The nanobody in these problems covers a surface of a putative bacterial HicB protein made of β-strands, a neighbouring helix and nearby loops. Its CDR2 rests against the strands, while its CDR3 runs along a strand edge and reaches across to the helix.

Target sequence: MIYKGYEAVIEYDEEDQILVGRVINTKDIIVFDGLSVDEIKQSFHQVIDEYLADCQQFNKTPSQMTSNQLT

Starting binder: QVQLVETGGGLVQAGGSLRLSCAASGNTSRIKLMGWYRQAPGKQRELVAAITRRGAAIYADSVQGRFTISRDNAKNAVYLQMNSLTPEDTAVYFCNAGETLIILEGVDQGYWGQGTQVTVSS

Computed backbone of the complex, before any changes:
Amino acid sequence: MIYKGYEAVIEYDEEDQILVGRVINTKDIIVFDGLSVDEIKQSFHQVIDEYLADCQQFNKTPSQMTSNQLT
Amino acid sequence: QVQLVETGGGLVQAGGSLRLSCAASGNTSRIKLMGWYRQAPGKQRELVAAITRRGAAIYADSVQGRFTISRDNAKNAVYLQMNSLTPEDTAVYFCNAGETLIILEGVDQGYWGQGTQVTVSS
């Protein structure tokens, strides 16, 4: 799942019966959830937009990591 | 304004278990993410685990499979069950509550507890 160059993986949590998303190509930690595919897609877009706004607020350059930095 | 109260730290032998508790009070309606961080002497504070209101949890690679974060929404509390502890887990553990689902590296954000010492002896 990709939005504005950010990639997220989606997993199902059986215990809480929710979809869990996390962004995989940044040094920062971005987590989100949803009860459906449509909801978690909306959550993903919203949290990325919030991430970009937070970076401006704290004067940080938004990061997108290369594959070398992820390994 | 949110206040966080941590309990459950202490001294334990390697291979042992501890359970940390963090209760939030005050204006908690805007809290989206709660979690645990730790800081060993001379090191930077690092994320251990975080959990959303609906129970979506993430873990640092170093604790995956040994630690479990959970929550009790009725009490506005989060818990960290720590199993198979090693001396490398020795640190002050801090509870954090954030108003976003984002943790920016190197940024001090959200509300912090005062910390609870965990010491793992060999």

All structures and binding changes here come from a model's predictions rather than from measurement. Residues are numbered sequentially along each chain, not by an antibody scheme. Each step makes one or more swaps in the running best, which at first is the starting binder.

Problem: Does the R54→F variant lose predicted affinity for the target?

Solution: Yes, it is predicted to lose affinity. In CDR2, the binder's R54 lies against target I18 and D33 and forms salt bridges with D33 and E39. Phenylalanine keeps the packing but has no charge to offer, and binder A56 also loses contact with target D33. This acidic patch appears to want a positive partner.

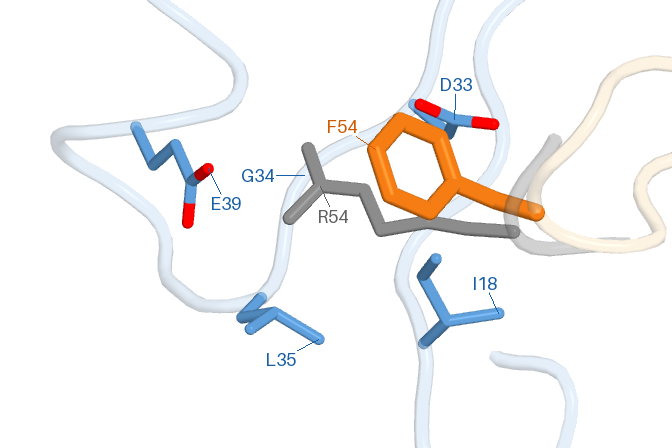
R54→F beside target I18, D33 and E39, with the old side chain in gray, the new one in orange and target residues in blue. Each close-up shows one of several predicted models, with close polar atoms joined by dashes; the discussion ignores those that don't recur across predictions.

Problem: Can I order T100→R/L101→W without worrying about losing predicted binding?

Solution: Yes, predicted binding holds about steady. In CDR3, threonine only grazes target D54, whereas arginine forms salt bridges with target E50 and D54. Tryptophan keeps leucine's backbone hydrogen bond to target V31 and its packing on F32, and spreads onto V31, D33, S43 and V47. The extra contacts bring no clear gain, so neither swap is kept.

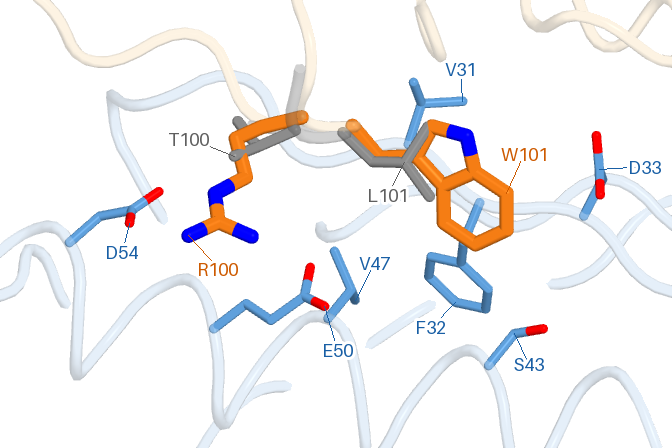
T100→R/L101→W with target V31, F32, V47, E50 and D54.

Problem: Is the I102→W variant predicted to bind less well than the running best?

Solution: No, comparable binding is predicted. The binder's I102 nestles among target I30, V47, E50 and Y51, where strand meets helix. Tryptophan retains these contacts and reaches target D54, but binder L104 loses that same residue and binder V107 loses target F58. The larger ring seems to fit at its neighbours' expense, and isoleucine stays.

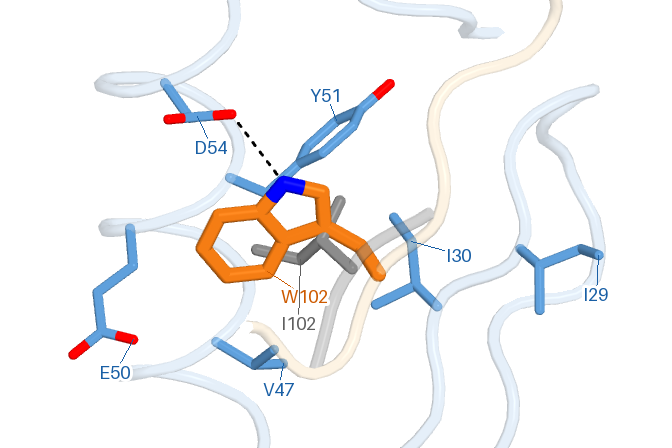
I102→W among target I30, V47, E50, Y51 and D54.

Problem: Would I103→V tighten or loosen the modelled grip on the target?

Solution: Neither, by the prediction. Both side chains rest on target I29, and both residues pair with it through a backbone hydrogen bond. Valine is also β-branched and suits an extended strand, so isoleucine's extra carbon probably matters little. The running best is unchanged.

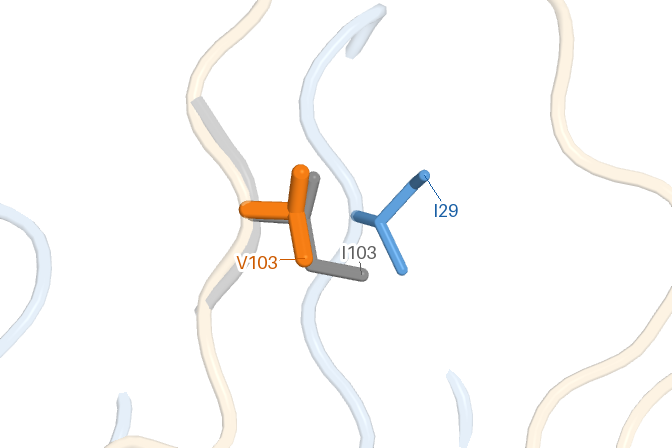
I103→V next to target I29.

Problem: Does the R54→G/A56→G/Q109→Y variant lose computed affinity?

Solution: Yes, the model predicts a loss. Glycine at binder position 54 gives up the salt bridges to target D33 and E39, and glycine at 56 gives up alanine's packing on V20 and D33. In CDR3, the new tyrosine hydrogen-bonds to target D54, while binder L104 loses target F58. Stripping CDR2 is a plausible cause, though the swaps are not tested separately.

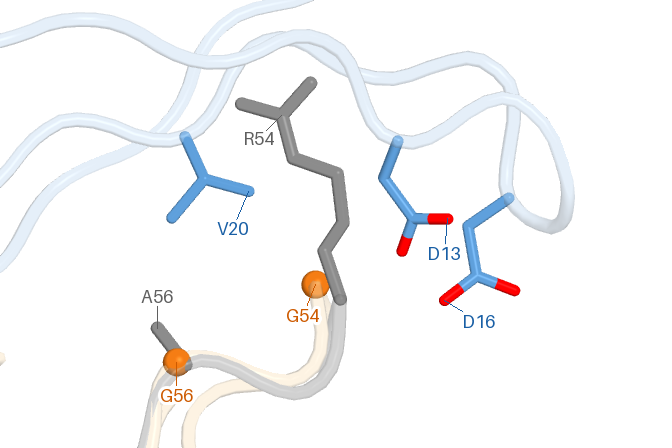
R54→G/A56→G near target D13, D16 and V20, with the old binder laid onto the new pose.

Problem: Can I order V107→L and expect to keep binding?

Solution: Yes, computed binding is about the same. The binder's V107, in CDR3, touches target F58 and K60, while leucine touches only F58. Either greasy side chain seems adequate against that aromatic ring, and the swap is not carried forward.

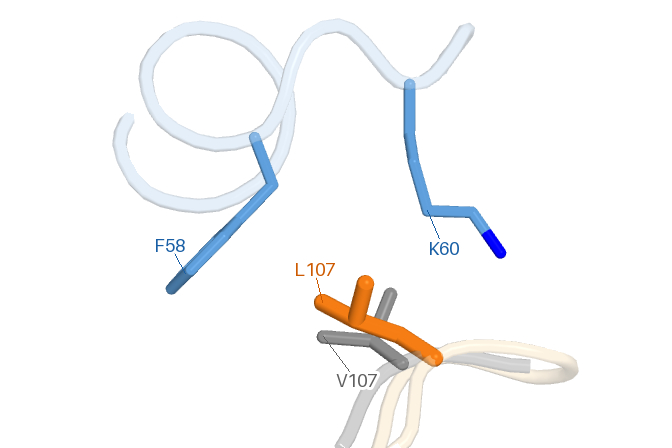
V107→L beside target F58 and K60.

Problem: Is weaker binding predicted for G55→M/L101→Y?

Solution: No, similar binding is predicted. Methionine gives CDR2 a contact with target D16, which glycine barely reaches. Tyrosine keeps the backbone bond to target V31 and packs there instead of on F32. Binder position 101 again accommodates a large aromatic residue without evident profit, and the starting binder remains the running best.

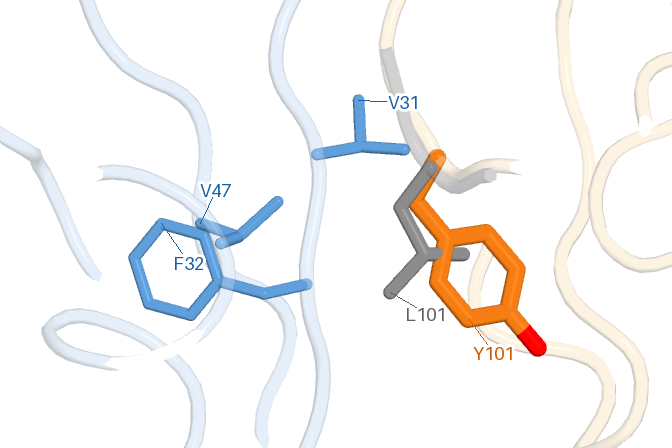
L101→Y with target V31, F32 and V47.

Problem: Would A57→D/V107→I tighten or loosen the modelled grip?

Solution: The model expects it to tighten, and this becomes the running best. The binder's A57 has no lasting contact, but aspartate forms a salt bridge and a backbone hydrogen bond with target R22. Isoleucine at 107 keeps target F58 and lets go of K60, while binder I58 shifts from target V31 to I29. The new charge pair is the likelier source of the gain, although no variant isolates it.

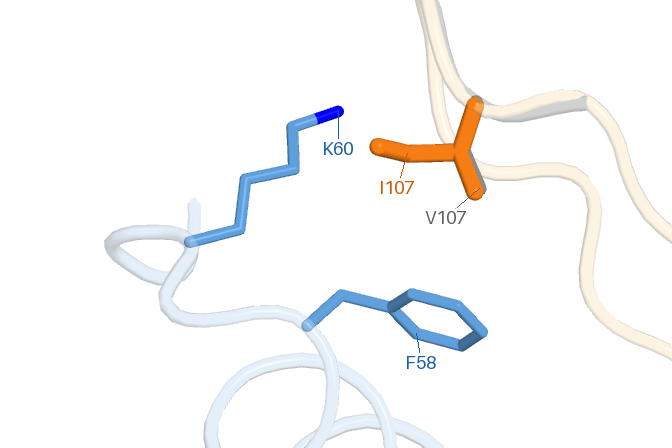
V107→I beside target F58 and K60.

Problem: Is the D57→E/E105→N/I107→V variant expected to lose affinity?

Solution: Yes, its predicted affinity falls. Glutamate keeps the backbone bond to target R22 but loses the salt bridge, perhaps because its longer arm misplaces the charge. Asparagine at binder position 105 preserves the backbone bonds to target D28 and K60 and removes a negative charge close to D28. Valine regains target K60. These apparent benefits do not rescue the combination, and the running best stands.

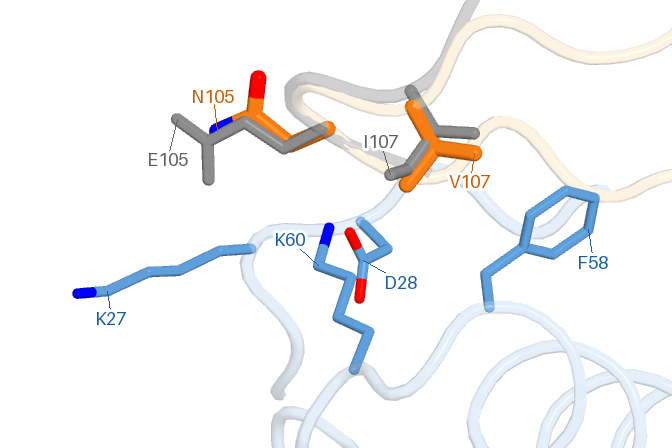
E105→N/I107→V with target D28, F58 and K60.

Problem: Can I order L33→Y/A56→K without worrying about losing predicted binding?

Solution: No, predicted binding drops sharply. The model cannot place this variant with confidence, so its new contacts are unknown. Beforehand, binder L33 in CDR1 only brushes target V31, and binder A56 sits against target V20 and D33. Lysine might seem a match for that aspartate, but it may be too long for the space, and tyrosine could also crowd the strands.

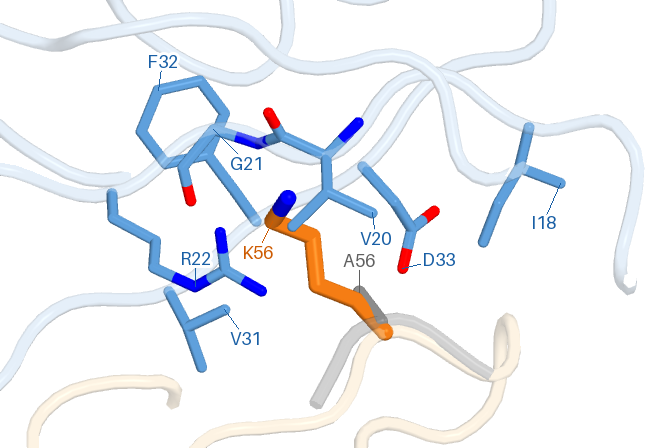
A56→K near target V20, R22, V31 and D33, with the variant laid onto the earlier design's pose.

Problem: Is I58→V/E99→D/L104→I expected to bind less well than the running best?

Solution: No, better binding is predicted, and all three swaps are carried forward. Valine at binder position 58 keeps target R22 and I29 and adds V31. Neither acid at position 99 makes a lasting contact. Isoleucine at 104 retains target D28, Y51 and D54 but loses F58. The salt bridge from binder K32 to target E50 also disappears, as does the backbone bond from binder L101 to target V31. These contacts do not explain the gain.

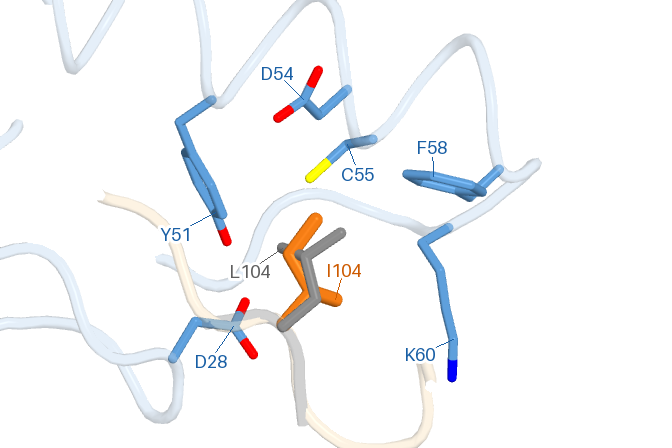
L104→I among target D28, Y51, D54 and F58.

Problem: Would D57→E/I102→R/I107→L tighten or loosen the modelled grip?

Solution: It is predicted to loosen it greatly, leaving no reliable model of the complex. The binder's I102 packs on target V47, E50 and Y51, and arginine would push a charge into that largely hydrophobic site. Glutamate may again spoil the salt bridge to target R22. Leucine at 107 was tolerated earlier, so the other swaps are the stronger suspects.

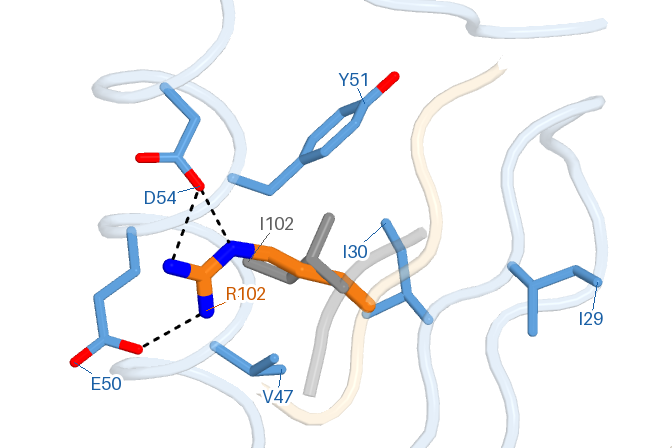
I102→R with target I30, V47, E50 and Y51.

Problem: Does the L101→S variant lose computed affinity?

Solution: Yes, a loss is predicted. Serine restores the backbone pairing with target V31, packs on it and adds a hydrogen bond to its main chain, but leucine's packing on F32 is gone. Since tryptophan and tyrosine were tolerated in earlier combinations, this position seems to need nonpolar bulk more than added hydrogen bonds.

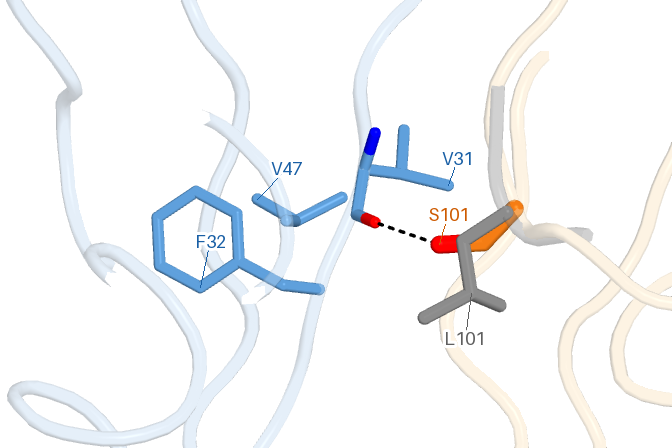
L101→S beside target V31, F32 and V47.

Problem: Can I order R54→Y/L101→A and expect to keep binding?

Solution: No, computed binding falls steeply, and no trustworthy pose emerges. Tyrosine cannot reproduce arginine's salt bridges to target D33 and E39, and alanine offers little in place of leucine against target F32. Each swap resembles one that lowered predicted binding alone, so both may contribute.

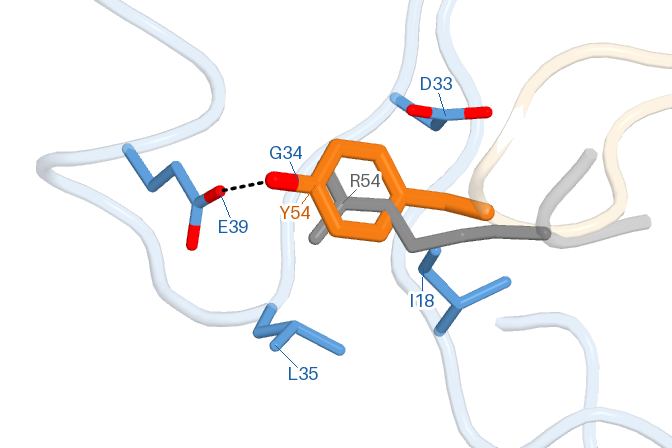
R54→Y near target I18, D33 and E39.

Problem: Is A56→V/D57→N predicted to bind less well than the running best?

Solution: Yes, weaker binding is predicted. Valine extends alanine's packing from target V20 to V31 and D33, but uncharged asparagine hardly reaches target R22, losing both the salt bridge and the backbone bond. Binder T52 also loses its hydrogen bond to target D33, and binder L101 slips off F32. The missing charge and crowding by valine are both possible causes.

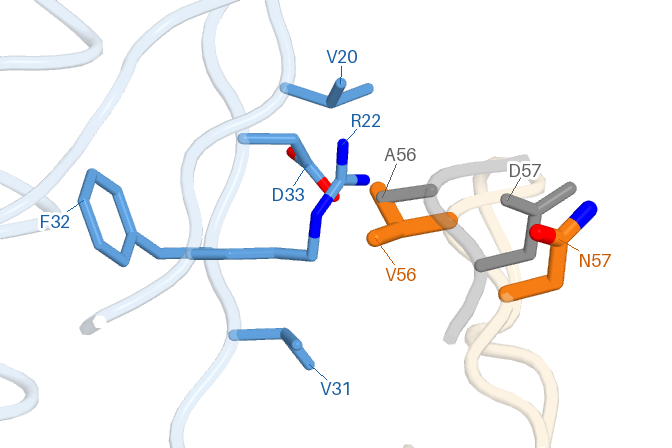
A56→V/D57→N with target V20, R22, V31 and D33.

Problem: Would G98→R tighten or loosen the modelled grip?

Solution: It is predicted to tighten it, and the swap is kept. Neither glycine nor arginine at this CDR3 position makes a lasting contact with the target, so the contacts offer no explanation. Arginine might steady the loop or favour the acidic target from a distance, but that is conjecture.

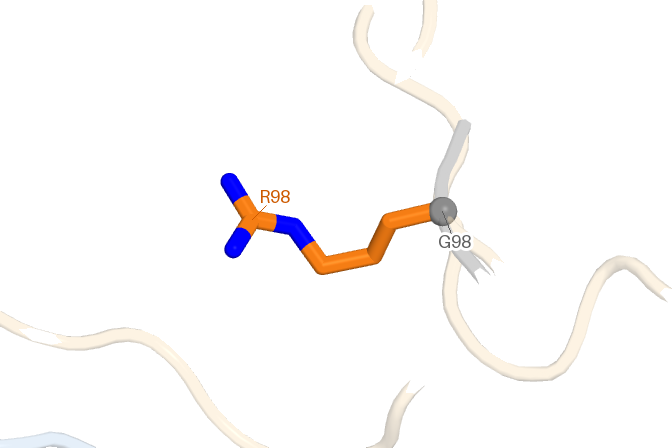
G98→R, with no target residue close enough to be drawn.

The best design overall carries A57→D/I58→V/G98→R/E99→D/L104→I/V107→I. Its modelled interface is confident, and it is predicted to bind far better than the starting binder.

Final binder: QVQLVETGGGLVQAGGSLRLSCAASGNTSRIKLMGWYRQAPGKQRELVAAITRRGADVYADSVQGRFTISRDNAKNAVYLQMNSLTPEDTAVYFCNARDTLIIIEGIDQGYWGQGTQVTVSS

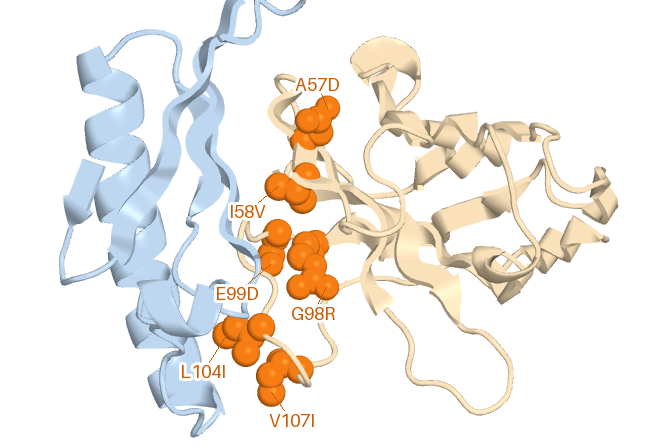
The final complex, with the target in pale blue, the binder in pale orange and the side chains that differ from the start as orange spheres.

The predictions favor a binder that matches the target's charges with CDR2. That means arginine at 54 for target D33 and E39, and aspartate at 57 for target R22, with a small alanine at 56 against target V20 and T52 hydrogen-bonding to target D33.

In CDR3, they favor hydrophobic side chains: a sizeable one at 101 near target F32, isoleucine or tryptophan at 102 against target V47 and Y51, and a β-branched residue at 103, whose backbone pairs with target I29. Aliphatic residues at 104 and 107 cover target Y51 and F58. Arginine at 98 is favored too, without lasting direct contact.

The clearest things to avoid are losing the arginine at binder position 54 and shrinking 101 to serine. Glutamate or asparagine at 57, a larger residue at 56, tyrosine at 33 and arginine at 102 also look unfavorable, though they appear only in combinations. Added contacts alone do not reliably improve predicted binding.